# Mutating a minibinder against an ANTAR domain-containing protein

The target is an ANTAR domain-containing protein from Myxococcia.

Target sequence: MGASFESEPGRAGLSAGAGNEDGTPARAAGTASRPDYDRDLGVIEAITIVTRSCPNGGAIAVARQALEAIKTGGPEVLRQQAYFVLIAIRGWRGERARQVHRSLSRYLGLESDD

Starting minibinder: NELIERLLQIFKNHAEDDDFDPDEAYKPAVRFLKEYLASDEEEFEAVKEKLKELITAAKKKRKKKKKKQ

The predicted pose of the binder on its target:
């Protein structure tokens, strides 16, 4: 009897029968649907993701400040705040970091500086 | 001015963070300064030199930290 019938969760029975798929070794896939790291983000979206995903507290603080400044100053400050966030996250690695770097760099018109 | 000071604070606040790469951060920082101080070359160069000083200090601290590892 494998998992609970495939797992504890209840009806996972259905999916788990399917859960093993049934042979779906979903844990090999990491469980969540794969984020689309190839999609370019909007600037505000990218900055928001920094506040949620970057492990660096200083970069998070810069990103939070950027969002507040944009709320207050509107689009006229967006470019400078994007610069500050891009600067603060240098050193952050991973697919999410690459996505954010690319998105901010393209907004700013910078060459690939990575 | 306040934007310049905020830029410098990023480097000061992150000086010892392992997750911060000052050499890579310097590149977009210089691009921002070129854009923001486009008509004031003297101030641009002065701030750029301040950035280099902060980066040198950060690298020095990181060298000590690496040697301890």
């Amino acid at each position: 009897m494998g998992a609970s019938f495939e797992s504890e969760p209840g009806r996972a029975g259905l999916s788990a029968g399917a859960g093993n798929e049934d042979g779906t070794p979903a844990r090999a896939a990491g469980t969540a649907s794969r984020p689309d790291y190839d999609r370019d983000l909007g600037v505000i979206e990218a900055i928001t993701i920094v506040t949620r995903s970057c492990p660096n507290g200083g970069a998070i603080a810069v990103a939070r400040q950027a969002l507040e400044a944009i709320k207050t100053g509107g689009p006229e400050v967006l470019r400078q705040q994007a610069y500050f966030v891009l600067i603060a996250i240098r050193g952050w690695r991973g697919e999410r970091a690459r996505q954010v770097h690319r998105s901010l760099s393209r907004y700013l018109g910078l060459e690939s500086d990575d | 001015n306040e934007l310049i000071e905020r830029l410098l604070q990023i480097f000061k606040n992150h000086a010892e963070d392992d997750d911060f790469d000052p050499d890579e951060a310097y590149k977009p920082a210089v691009r921002f300064l070129k854009e923001y101080l486009a008509s004031d070359e003297e101030e641009f160069e002065a701030v750029k030199e301040k950035l280099k000083e902060l980066i040198t200090a950060a690298k020095k601290k990181r060298k000590k930290k690496k040697k301890k590892q």

All structures and outcomes below are a structural model's predictions, plausible but never checked by experiment.

## Round 1: E35G

E35G weakened the modelled interaction, and the starting design remained the baseline. On the binder's second helix, E35 had formed a salt bridge with target R79 and a hydrogen bond with target Y83. Glycine, which has no side chain and tends to loosen helices, kept neither. New contacts at binder H14 evidently did not compensate.

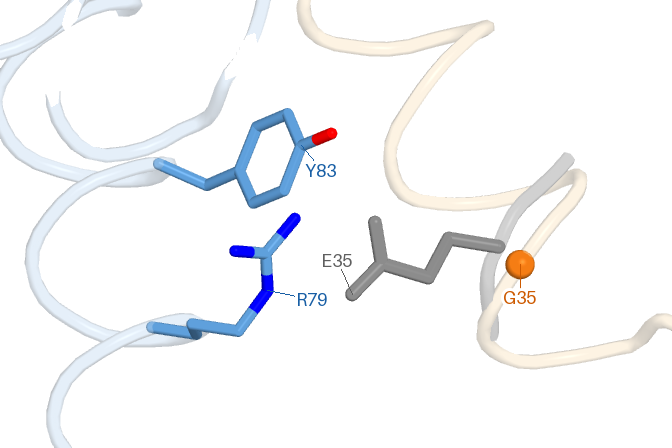
E35G beside target R79 and Y83, with the old side chain in gray, the new residue in orange and target residues in blue. These views use one predicted model apiece and draw its polar contacts as dashes; the text follows the consensus of the predictions, so the two can differ.

## Round 2: F20Y

With F20Y, the modelled interaction grew stronger. F20, in the loop between the binder's first two helices, had rested against target A88. Tyrosine preserved that contact, packed against target R90 and made a hydrogen bond to the backbone of target I87. Its hydroxyl probably explains the gain, adding a polar anchor while retaining the ring. This variant became the baseline.

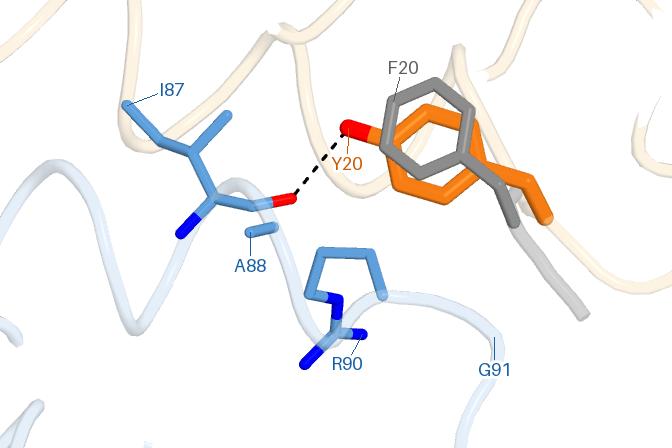
F20Y with target I87, A88, R90 and G91.

## Round 3: R6N/Y20F/P28R

R6N/Y20F/P28R made the modelled interaction much weaker and was discarded. No reliable bound arrangement emerged, leaving only the old contacts to interpret. R6, on the binder's first helix, had hydrogen-bonded to target Q81 and lain against target F84, a long reach for asparagine. Y20F removed the hydroxyl just gained, and P28R put a charge where the binder's second helix met hydrophobic target I87. Any of these could have contributed.

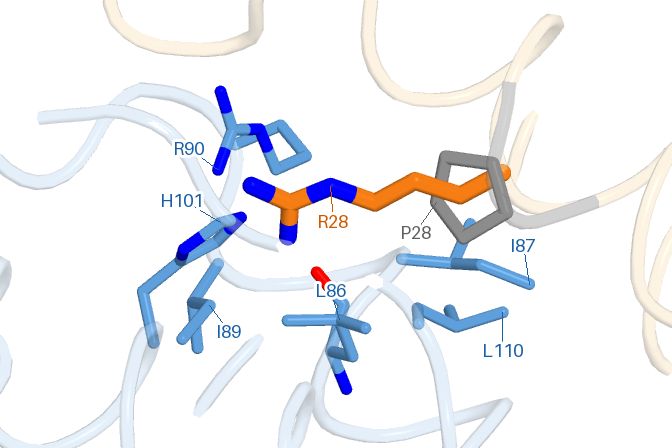
P28R overlaid on the baseline pose, with target L86, I87, I89, R90, H101 and L110.

## Round 4: Y20E/A25Y/E35D

The modelled interaction also weakened sharply with Y20E/A25Y/E35D, so the baseline stood. The model could not place this binder with confidence. Glutamate removed the ring that had sat against target A88 and R90, while tyrosine added bulk where A25, on the binder's second helix, had touched target R90. Aspartate shortened the acid facing target R79 and Y83. Their individual effects could not be separated.

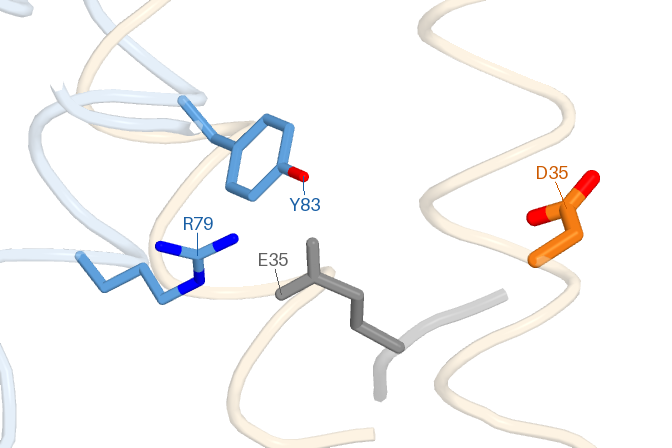
E35D superimposed on the baseline pose, near target R79 and Y83.

## Round 5: N1S/P28I/S39G

N1S/P28I/S39G strengthened the modelled interaction, and all three mutations were carried forward. Binder loop positions 1 and 39 had no lasting contact with the target before or after. At position 28, proline had packed only on target I87, whereas isoleucine also reached Y83, L86, R90 and L110.

A branched hydrophobic side chain plausibly suits this largely nonpolar patch, and replacing proline may also steady the helix. A few contacts elsewhere lapsed, including that of binder Y20 with target A88. P28I is the likeliest source of the gain, although it was not tested alone.

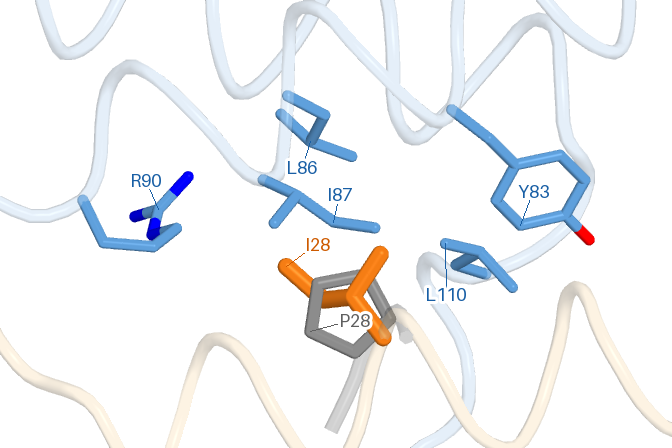
P28I among target Y83, L86, I87, R90 and L110.

## Round 6: H14M/P22V

A stronger modelled interaction followed H14M/P22V, which became the baseline. H14, on the binder's first helix, had lain against target G58 and A59. Methionine kept those contacts and extended to target A88, perhaps because a flexible, nonpolar chain settles well over such small residues. Position 22, early in the second helix, made no steady target contact as proline or valine, but could have affected the fold, so the credit belongs to the pair.

Elsewhere, binder Y20 packed against target I87 and A88, and binder R6 switched its hydrogen bond from target Q81 to Q65. Binder F11 and R31 eased away from target I87 and Y83, respectively.

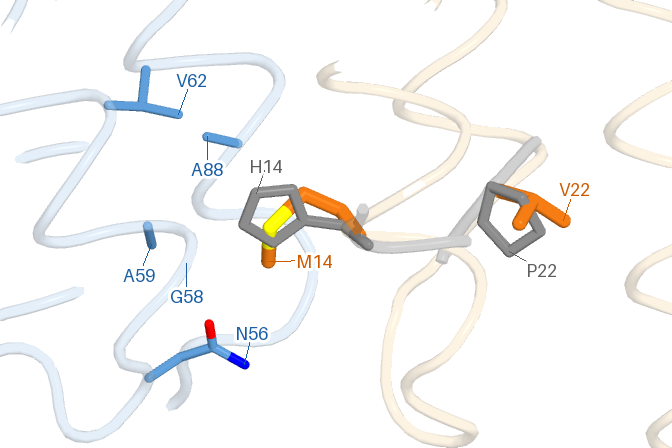
H14M/P22V with target N56, G58, A59, V62 and A88.

## Round 7: R31Q/E35D

R31Q/E35D left the modelled interaction essentially unchanged and was not adopted. On the binder's second helix, Q31 leaned on target L110 as arginine had, suggesting that this contact did not need a positive charge. D35 retained the salt bridge to target R79, along with the hydrogen bond and packing at target Y83. The shorter acid therefore seemed adequate, which casts more suspicion on the other mutations in round 4.

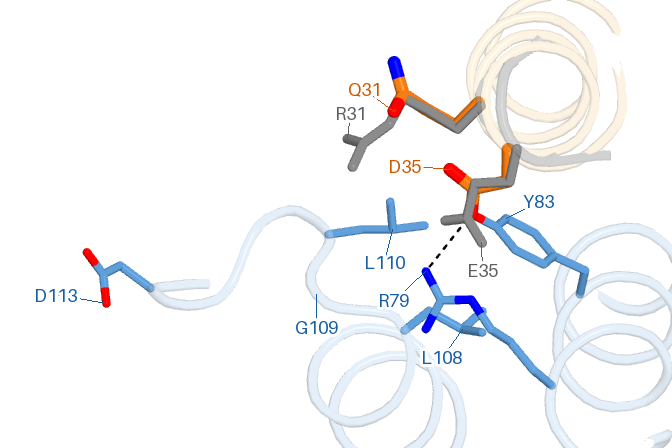
R31Q/E35D with target R79, Y83, L108, G109, L110 and D113.

## Round 8: F11Y

F11Y made no appreciable difference to the modelled interaction, and the baseline was kept. Both rings at this position on the binder's first helix only grazed target I87. The same substitution had helped at position 20, but here the added hydroxyl found no partner on the target.

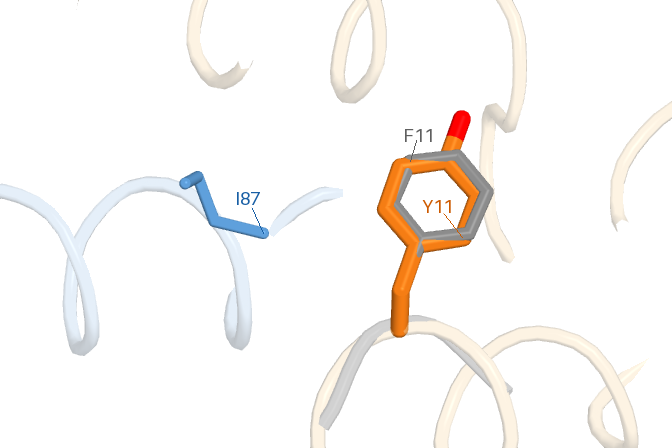
F11Y next to target I87.

## Round 9: E24D/A25V

After E24D/A25V, the modelled interaction was far weaker, and the pair was dropped. There was no trustworthy complex to inspect. In the baseline, both of these second-helix residues had touched target R90, with E24 also forming a salt bridge to it. Aspartate shortened that reach, while valine added a branch close to the backbone that may have crowded the target or strained the helix. This round could not distinguish those possibilities.

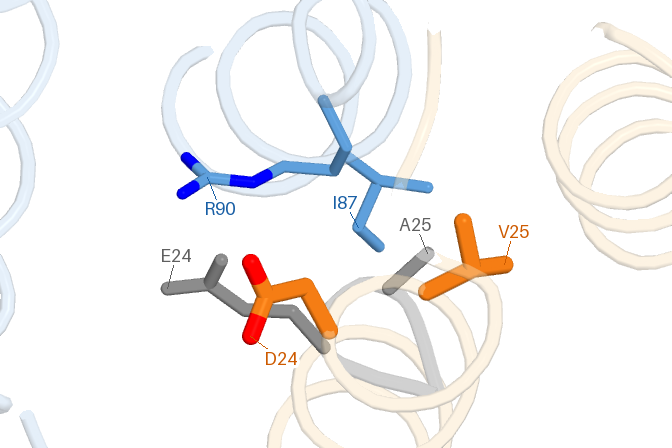
E24D/A25V laid over the baseline pose, with target I87 and R90.

## Round 10: I28D/F32S

I28D/F32S gave a weaker modelled interaction and was set aside. Binder D28 gained a salt bridge with target R90 and still touched L86 and I87, but lost Y83. One helical turn along, F32 had packed against target Q80, Y83 and F84. Serine hydrogen-bonded to Q80 and still touched Y83, but no longer reached F84. The new polar bonds apparently could not repay the loss of hydrophobic coverage.

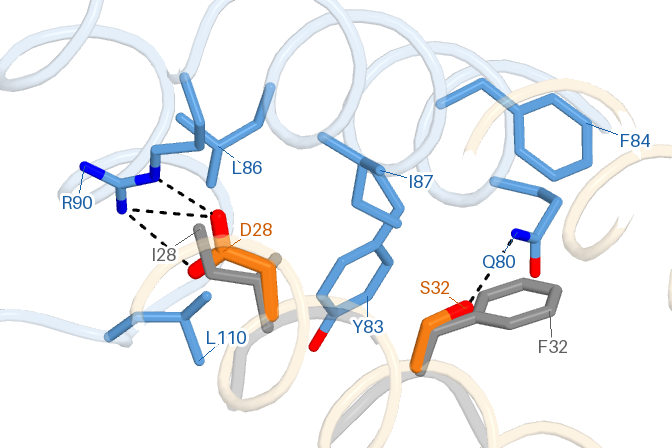
I28D/F32S facing target Q80, Y83, F84, L86, I87, R90 and L110.

## Round 11: R6K/E35A

The modelled interaction became much weaker with R6K/E35A, leaving the baseline in place. The binder's position on the target was too uncertain to assign contacts. Lysine kept the charge of R6 but lacked the flat guanidinium group, which may have suited target Q65 and F84. Alanine could not reproduce the bonds from E35 to target R79 and Y83. That loss echoes round 1, though R6K may have added to the damage.

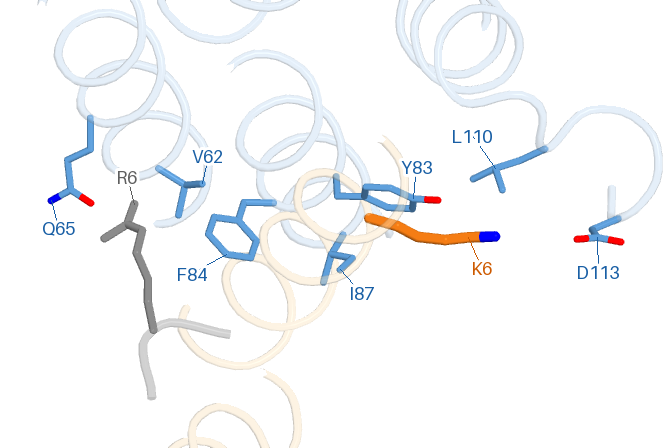
R6K overlaid on the baseline pose, with target V62, Q65, Y83, F84, I87, L110 and D113.

## Round 12: L7R/M14S/I28F

L7R/M14S/I28F greatly weakened the modelled interaction and was not kept. It yielded no dependable pose. Arginine introduced a charge where L7, on the binder's first helix, had packed against target F84. Serine offered much less surface than M14 to target G58, A59 and A88. Phenylalanine kept position 28 hydrophobic, but its rigid ring might have fitted poorly around target L86 and I87. No single mutation could be blamed.

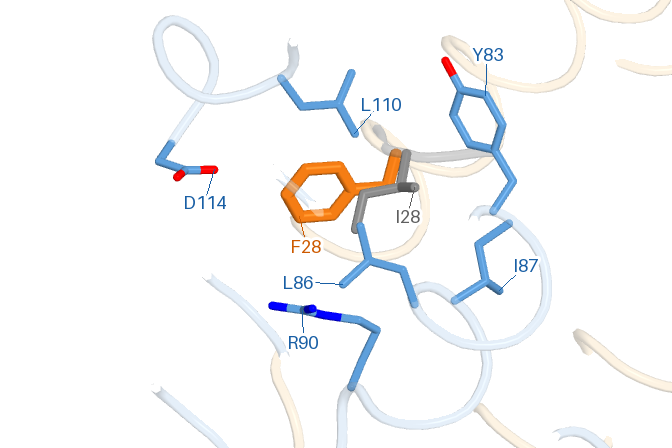
I28F placed on the baseline pose, with target Y83, L86, I87, R90, L110 and D114.

## Round 13: L3M

With L3M, the modelled interaction held about level, so leucine stayed. Near the start of the binder's first helix, methionine packed against target Q80 and F84 just as leucine had. This spot seemed to accept either medium-sized nonpolar side chain.

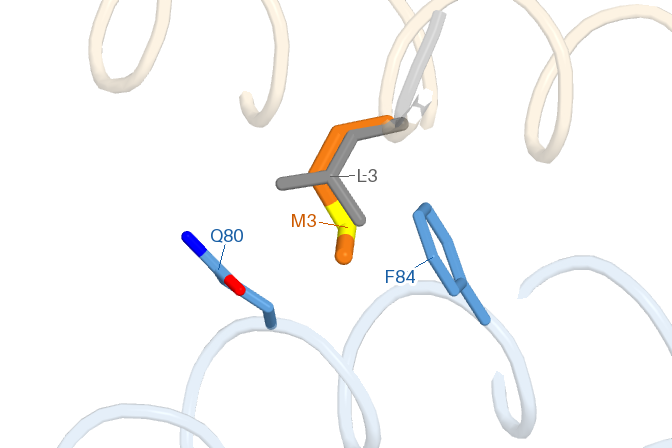
L3M beside target Q80 and F84.

## Round 14: M14Y/D17I/K27E

M14Y/D17I/K27E produced a far weaker modelled interaction and was rejected. Binder Y14 made hydrogen bonds to target N56 and the backbone of G58 and A59, and packed on G58 and A88. In the adjoining loop, however, D17I removed a hydrogen bond to target N56 and left no steady contact. Second-helix position 27 stayed clear of the target with either charge.

Binder Y20 also lost its packing on target I87 and A88, and binder A25 came away from target R90. Disturbance around the loop may have outweighed the new hydrogen bonds, though which mutation caused it was unclear.

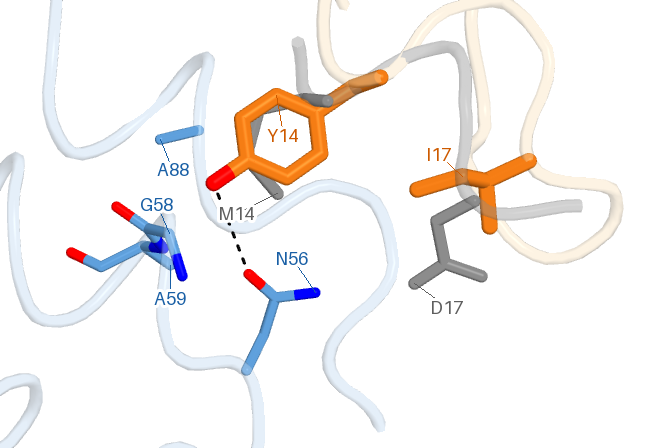
M14Y/D17I with target N56, G58, A59 and A88.

## Round 15: Y20L

Y20L alone made the modelled interaction much weaker, and tyrosine was retained. Leucine could not form the hydrogen bond to the backbone of target I87 and only brushed target A88, R90 and G91. The effect spread to the binder's first helix, where M14 lost target G58 and A59, and R6 lost its bond to target Q65. Together with round 2, this suggests that both the ring and the hydroxyl helped seat the binder.

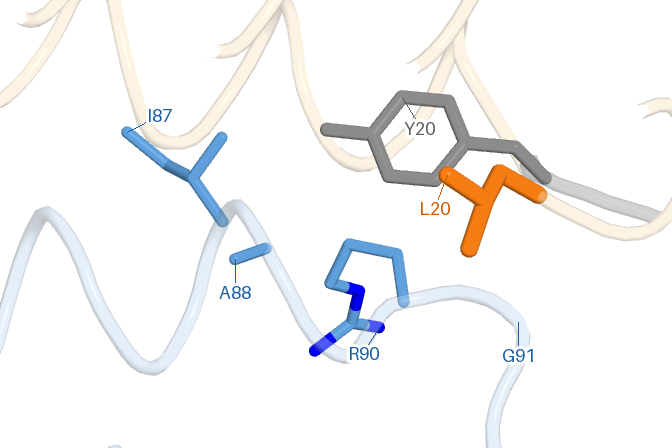
Y20L with target I87, A88, R90 and G91.

## Round 16: E24A

The modelled interaction scarcely changed with E24A, and the baseline stayed. Alanine gave up the salt bridge to target R90 and nearly all the packing against it. That ion pair apparently contributed little, as is common where water competes for the charges. The result makes A25V the likelier problem in round 9, although aspartate at position 24 could have carried its own cost.

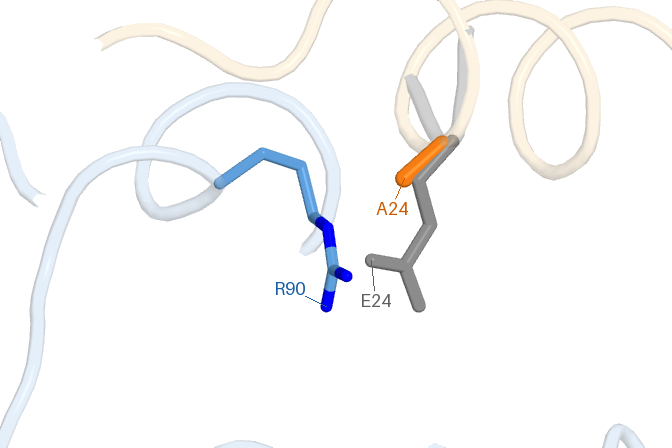
E24A near target R90, with the earlier binder superimposed on the new pose.

## Round 17: A25W

A25W weakened the modelled interaction severely and was not taken forward. Alanine had sat against target R90, whereas tryptophan packed on target I87. Some contacts appeared elsewhere, including binder I28 with target L110, but binder L7, M14 and D17 lost contacts with target F84, A59 and N56, respectively. The large ring probably shifted the binder out of its fit, consistent with the weaker predictions for the variants carrying tyrosine or valine here.

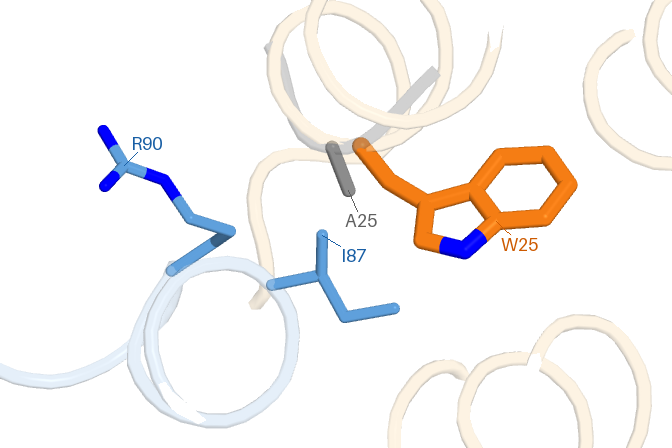
A25W with target I87 and R90.

## The final design

The best design was the baseline established in round 6, carrying N1S/H14M/F20Y/P22V/P28I/S39G. Its modelled interaction was far stronger than that of the starting design, and its interface was predicted with confidence.

Final sequence: SELIERLLQIFKNMAEDDDYDVDEAYKIAVRFLKEYLAGDEEEFEAVKEKLKELITAAKKKRKKKKKKQ

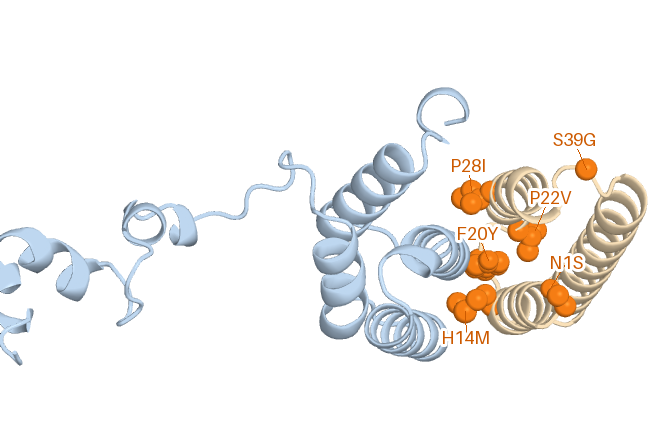
The whole final complex, with the target in pale blue, the binder in pale orange and side chains that differ from the start as orange spheres.

## What this target wants from a binder

The predictions favor broad hydrophobic coverage of the target helix bearing Y83, F84, L86, I87 and A88. Binder L3, L7, I10 and F32 gathered around target F84, while I28 covered the neighboring patch and M14 reached target G58, A59 and A88. Isoleucine at 28 and methionine at 14 were the preferred choices, though each arrived with other mutations.

The clearest single-position preferences were tyrosine at binder position 20, supplying both packing and a hydrogen bond to the target backbone, and a small residue, alanine, at 25. The predictions also favor an acid at binder position 35, either glutamate or aspartate, facing target R79 and Y83. Binder R6 and D17, which bonded to target Q65 and N56, seem worth keeping on less direct evidence, as does the backbone hydrogen bond between binder D21 and target R90. Binder positions 3, 11, 24 and 31 tolerated at least one alternative.

The changes to avoid, on these predictions, are adding bulk at position 25, removing the ring at 20 or the acid at 35, and trading the hydrophobic pair at 28 and 32 for small polar residues. New hydrogen bonds and salt bridges did not rescue variants that gave up established packing.